User: The target is a bacterial UPF0033 domain-containing protein: MKNEVKIDRVLDLRGWSCPWCIVKTRSWLSRMKPGQILELFGTDPEALKNLPSILKNGNDRIIEVKKYPDYHRLLIRRG

The starting nanobody, numbered sequentially, is: QVQLVESGGGLVQAGGSLTLSCVASGRTDSLVAMGWFRQAPGKEREFVAAINLVLDDTNYADSVKGRFTISRDDAKNTVYLQMNSLKPEETAVYYCAAKDWWRYDPTTDNYEYWGQGTQVTVSS

Reply: All structures and binding effects discussed here come from computation and are not experimental results.

User: What does D100N/P106L do in the nanobody's CDR3?

Reply: D100 forms a salt bridge with target K66 and a backbone hydrogen bond with K67, while P106 has no lasting contact. The mutant ranks far higher and becomes the template. N100 gives up the salt bridge, keeps the backbone bond and adds another to K67's backbone; L106 makes no stable contact. Asparagine's amide can donate a hydrogen bond, unlike aspartate's carboxylate, which may explain the gain, though neither substitution is tested alone here.

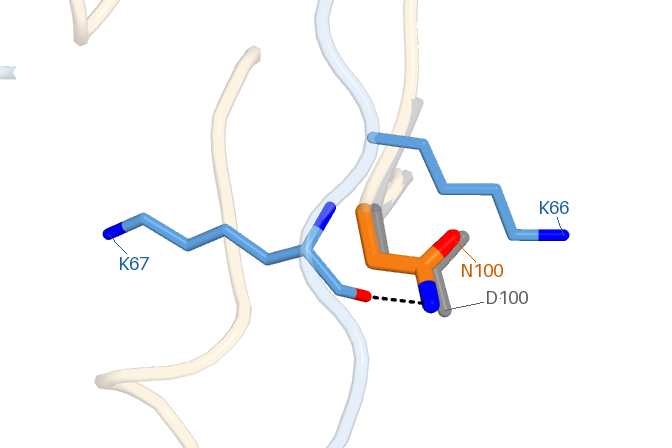
D100N beside target K66 and K67, with the old side chain gray, the new one orange and target residues blue. Only one of the repeated predictions is pictured each time, with dashes for its possible hydrogen bonds; the text goes by what most predictions agree on, which may be fewer bonds.

User: What about R27K/V54Y/R103G?

Reply: R27 in CDR1 grazes target P69, and V54 in CDR2 rests on V65. R103 in CDR3 makes a salt bridge with target E64, hydrogen-bonds to N3's backbone and lies against V5. This combination is predicted to be very damaging, with no reliable binding pose. Losing the arginine's network is a plausible cause, but the three effects cannot be separated.

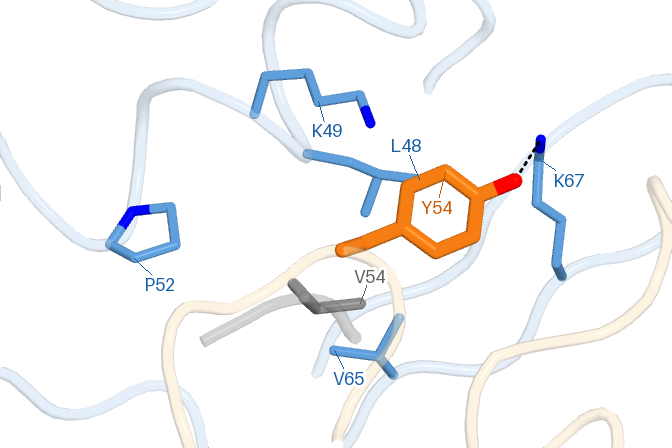
V54Y with target L48, P52 and V65.

User: And V54W/Y104F?

Reply: V54 touches target V65, while Y104 in CDR3 lies against I63 and pairs with its backbone. The mutant ranks lower. F104 keeps both interactions, and W54 reaches target L48, P52, I62, V65 and L74, but the nanobody's W102 loses its packing against I62 and E64. The bulkier residue may gain contacts at a neighbor's expense, although the missing tyrosine hydroxyl could also matter.

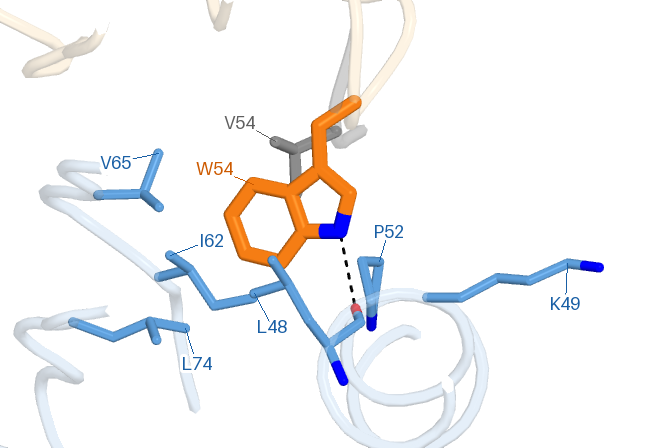
V54W among target L48, P52, I62, V65 and L74.

User: How does S30P/L55F/N100L fare?

Reply: S30 in CDR1 brushes target K67, L55 in CDR2 sits against P52 and I62, and N100 bonds to K67's backbone. These substitutions are expected to hurt badly, and no dependable pose emerges. Proline restricts the loop, phenylalanine adds bulk and leucine removes a polar side chain; any of these could contribute.

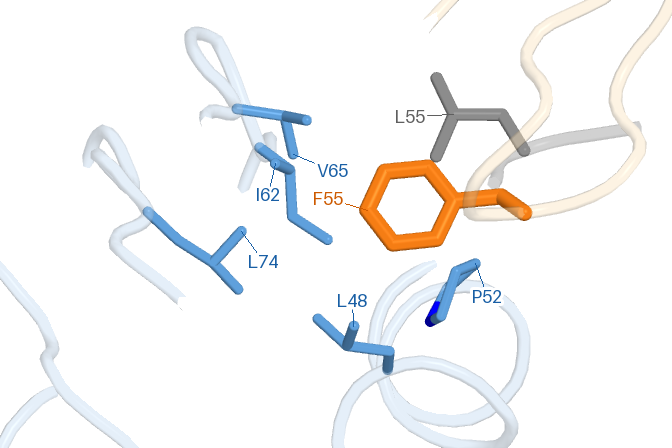
L55F near target P52, I62 and V65.

User: What happens with R103W alone?

Reply: R103 engages target N3, V5 and E64. With tryptophan there, the design ranks far lower and has no trustworthy pose. The ring offers surface but no positive charge to pair with E64, suggesting that this position depends on arginine's charge and flexible reach.

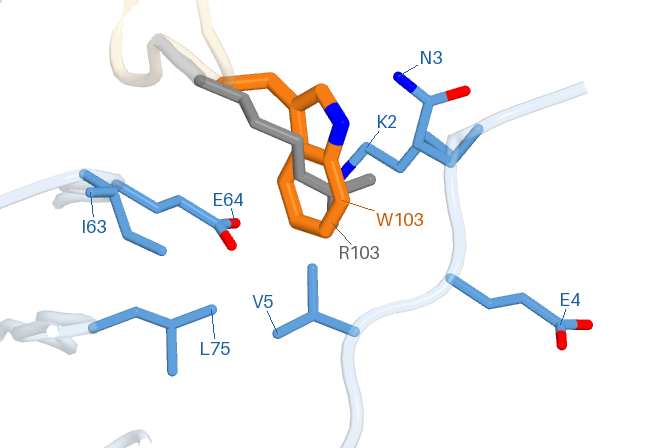
R103W near target N3, V5 and E64.

User: And D29N/R103Y?

Reply: D29 in CDR1 has a backbone hydrogen bond with target K67, and R103 holds the E64 salt bridge. The pair is predicted to be strongly damaging, leaving the pose uncertain. Removing the arginine again seems a sufficient explanation, so little can be concluded about D29N.

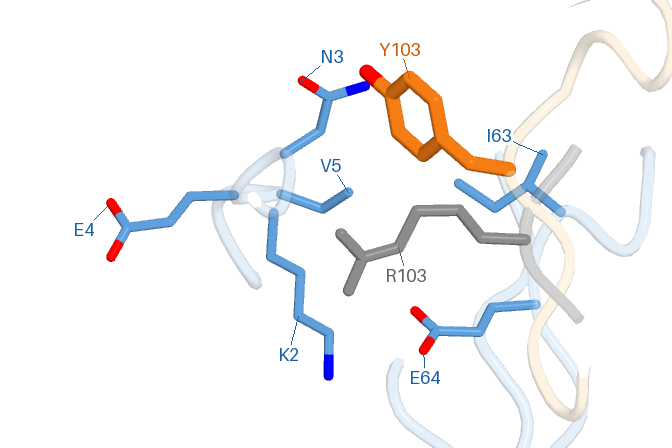
R103Y alongside target N3, V5 and E64.

User: What does L55F do by itself?

Reply: L55 nestles against target P52 and I62. The mutant ranks much lower. F55 keeps those partners and adds V65, but the nanobody's V54 loses its own contact with V65. The rigid ring probably fits this hydrophobic patch less well than leucine and displaces its neighbor.

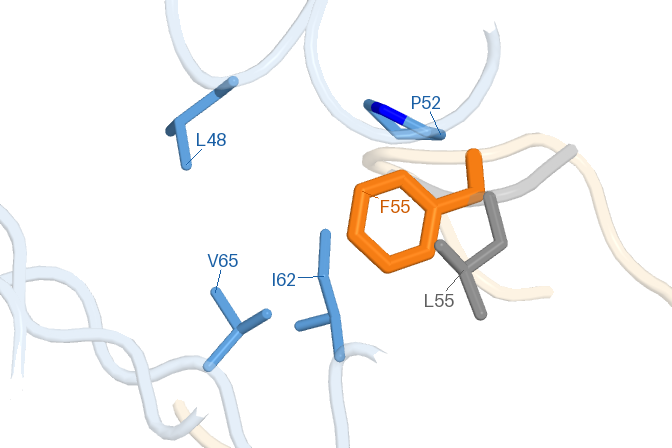
L55F with target L48, P52, I62 and V65.

User: What about Y104R?

Reply: Y104 meets target I63 through both packing and backbone pairing. Arginine here is expected to hurt greatly. Both interactions disappear, and R104 sits close to target R77. Repulsion between the positive charges likely pushes this part of CDR3 off the target's strand.

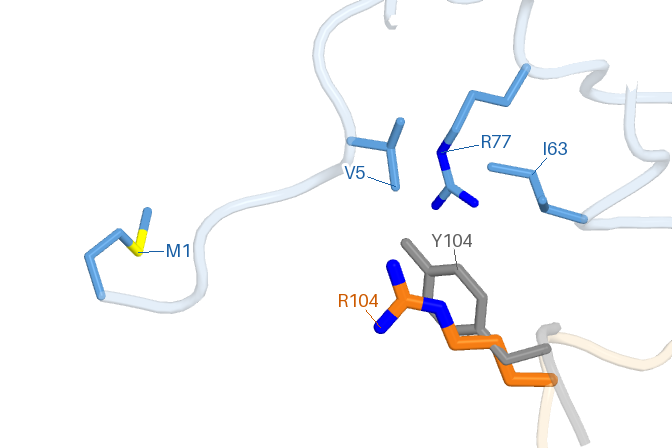
Y104R near target I63 and R77.

User: How about V32Y?

Reply: V32 in CDR1 rests against target K67. The mutant falls far below the template in rank, with no convincing pose. Tyrosine may simply be too large for the space valine occupies beside the strand.

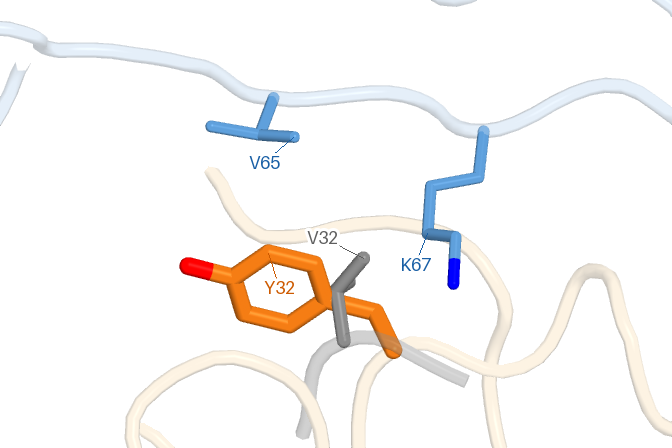
V32Y beside target V65 and K67.

User: And R27I/V32Y/Y104H?

Reply: R27 only skims target P69, V32 contacts K67, and Y104 pairs with I63. Together the substitutions are predicted to be highly damaging, and the pose is again unresolved. V32Y does this alone, so the result says little about the other two.

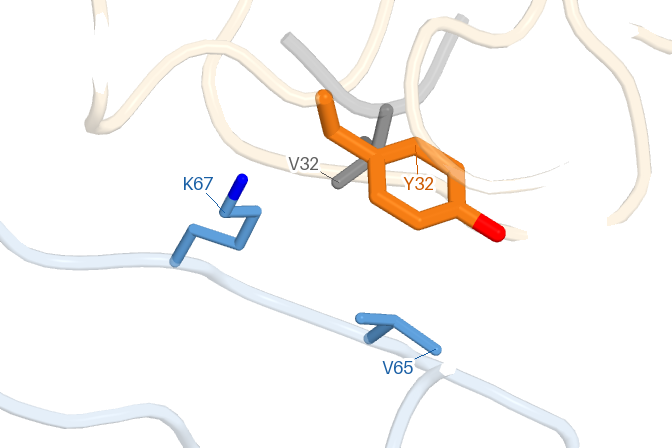
V32Y, from the triple mutant, with target V65 and K67.

User: What comes of V32Q/N100D?

Reply: V32 leans on target K67, whose backbone N100 binds. This mutant ranks far lower and yields no reliable pose. Restoring aspartate removes the amide donor, while glutamine puts a longer, polar chain in valine's place. Either could be responsible.

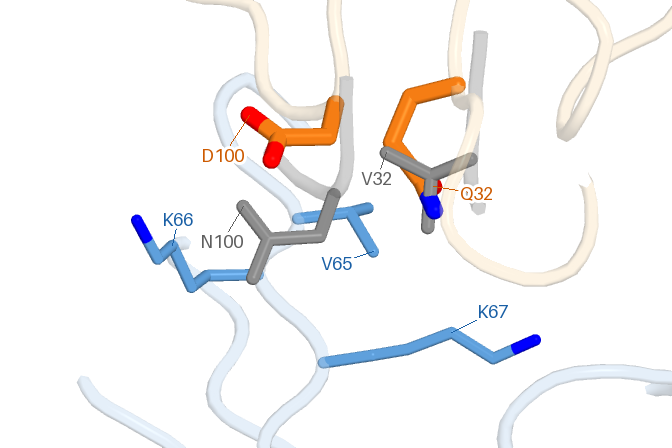
N100D and V32Q near target V65, K66 and K67.

User: And N100L on its own?

Reply: N100 makes its hydrogen bonds with target K67. Leucine is expected to hurt. L100 loses those bonds and only brushes V65, K66 and K67, although the nanobody's W101 gains contact with E64. Leucine is similar in size to asparagine, so the amide's hydrogen bonding is probably what matters.

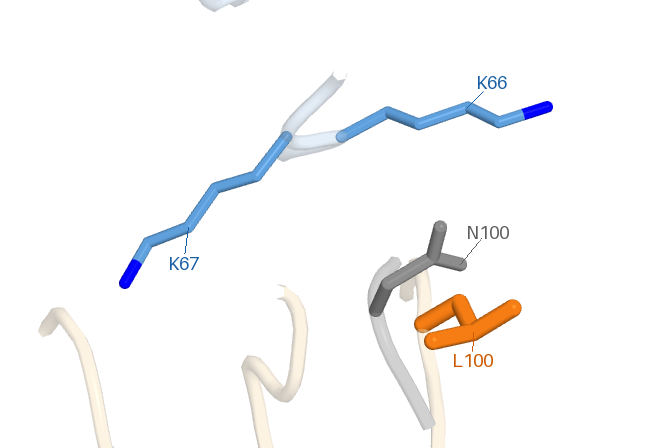
N100L next to target K66 and K67.

User: What does L31H/Y104R do?

Reply: L31 in CDR1 lightly touches target K67, and Y104 lies along I63. The ranking drops sharply, and no pose is predicted with confidence. Y104R, with its likely repulsion from target R77, could account for the drop, leaving the effect of L31H unknown.

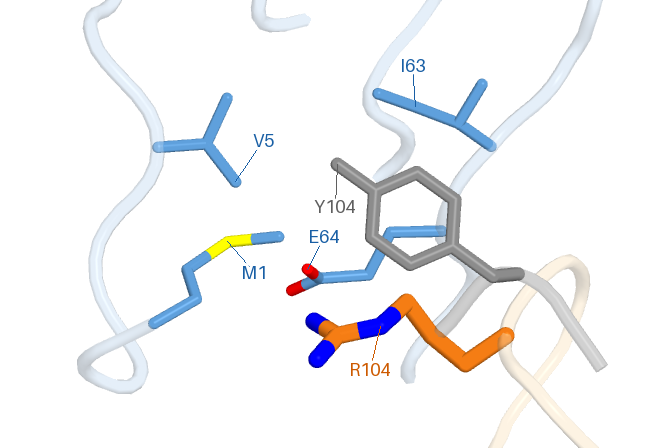
Y104R near target V5, I63 and E64, with the mutant overlaid on the template's pose.

User: What about S30L?

Reply: S30 makes only glancing contact with target K67. The substitution is predicted to be advantageous, and this mutant becomes the template. L30 lightly touches K67, Y68 and P69. A larger nonpolar side chain may cover this end of the strand better, though such faint contacts do not fully explain the gain.

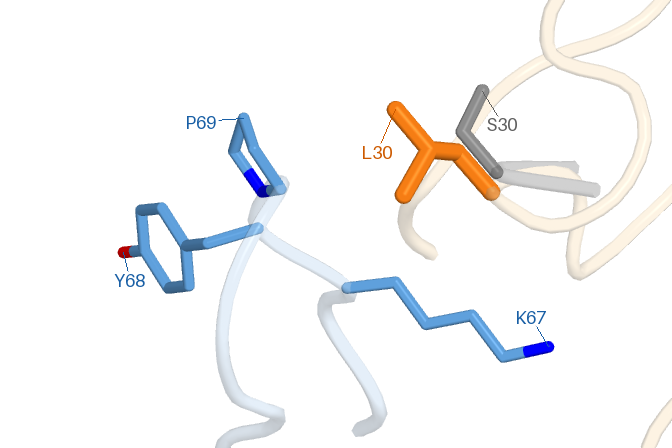
S30L beside target K67, Y68 and P69.

User: How does L55N/W102N/Y104L compare?

Reply: L55 contacts target P52 and I62. W102 in CDR3 spans target I62 through V65 and pairs with V65's backbone, while Y104 engages I63 and, in this template, hydrogen-bonds to R77. The mutant ranks far lower. N55 retains only P52, N102 only the backbone bond, and L104 only packing on I63. The combined loss of hydrophobic coverage and hydrogen bonds is the likely cause.

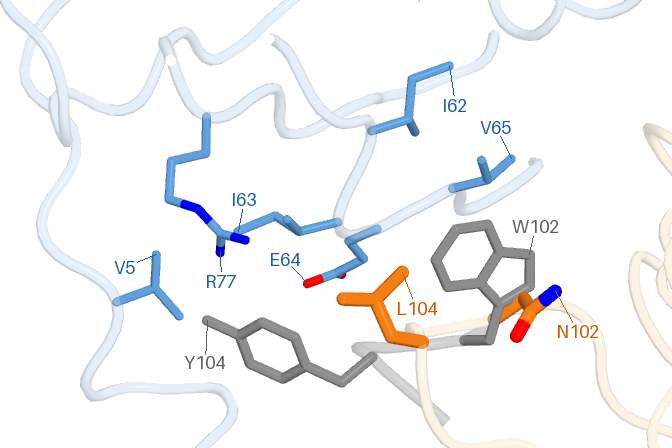
W102N and Y104L along target I62, I63, E64, V65 and R77.

User: And W101H/Y104E/N110D?

Reply: All three lie in CDR3: W101 rests on target K66, Y104 engages I63 and R77, and N110 has no persistent contact. The combination is expected to help and becomes the template. H101 keeps K66 and hydrogen-bonds to E64. E104 retains the I63 interactions and forms salt bridges with target R61 and R77, while D110 forms one with K2. The nanobody's L31 also gains a backbone bond to target K67, though W102 loses packing on I62 and V65, and R103 on V5. Better charge matching probably outweighs those losses, but no single substitution can be credited.

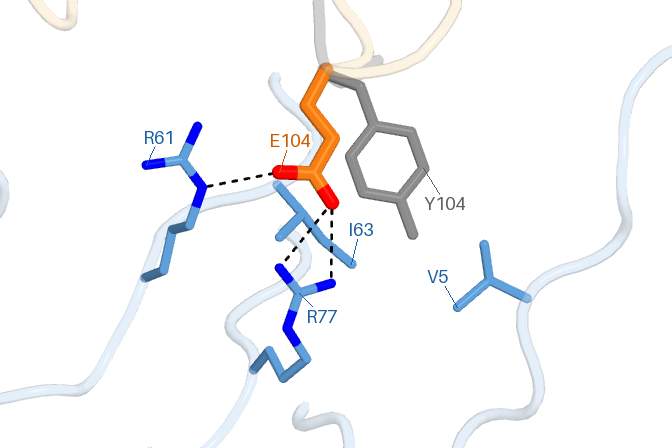
Y104E with target R61, I63 and R77.

User: Which design is best overall, and what does this target want from a binder?

Reply: The best carries S30L/D100N/W101H/Y104E/P106L/N110D. It ranks far above the starting nanobody and has a confidently predicted interface: QVQLVESGGGLVQAGGSLTLSCVASGRTDLLVAMGWFRQAPGKEREFVAAINLVLDDTNYADSVKGRFTISRDDAKNTVYLQMNSLKPEETAVYYCAAKNHWREDLTTDDYEYWGQGTQVTVSS

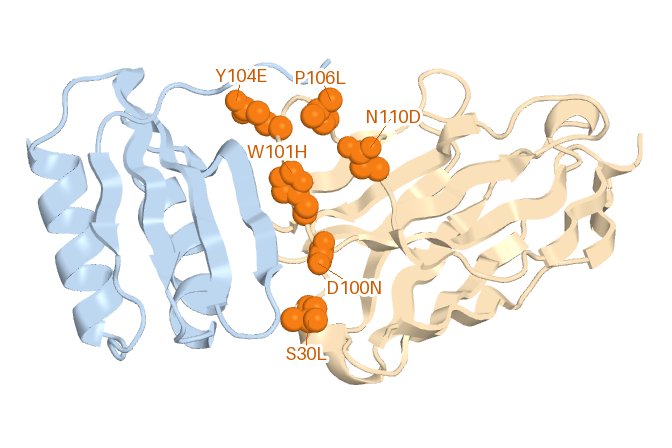
The final complex, with the target pale blue, the nanobody pale orange and side chains that differ from the start as orange spheres.

The predictions favor a CDR3 that pairs with the backbone of the target's strand, through N100 at K67, W102 at V65 and position 104 at I63. Position 100 does best with an amide, and the large ring at 102 appears worth keeping. Charges should complement the target: arginine at 103 for E64 and, on the evidence of one combined mutant, acidic residues at 104 for R61 and R77 and at 110 for K2, with histidine at 101 bonding to E64.

Around that core, the predictions favor modest aliphatic side chains: V32 against target V65 and K67, V54 against L48 and V65, L55 against P52 and I62, and L30 against P69. They argue against replacing R103, placing a positive charge at 104, putting leucine at 100, or introducing aromatic rings at 32, 55 and probably 54, even when a larger residue touches more of the target.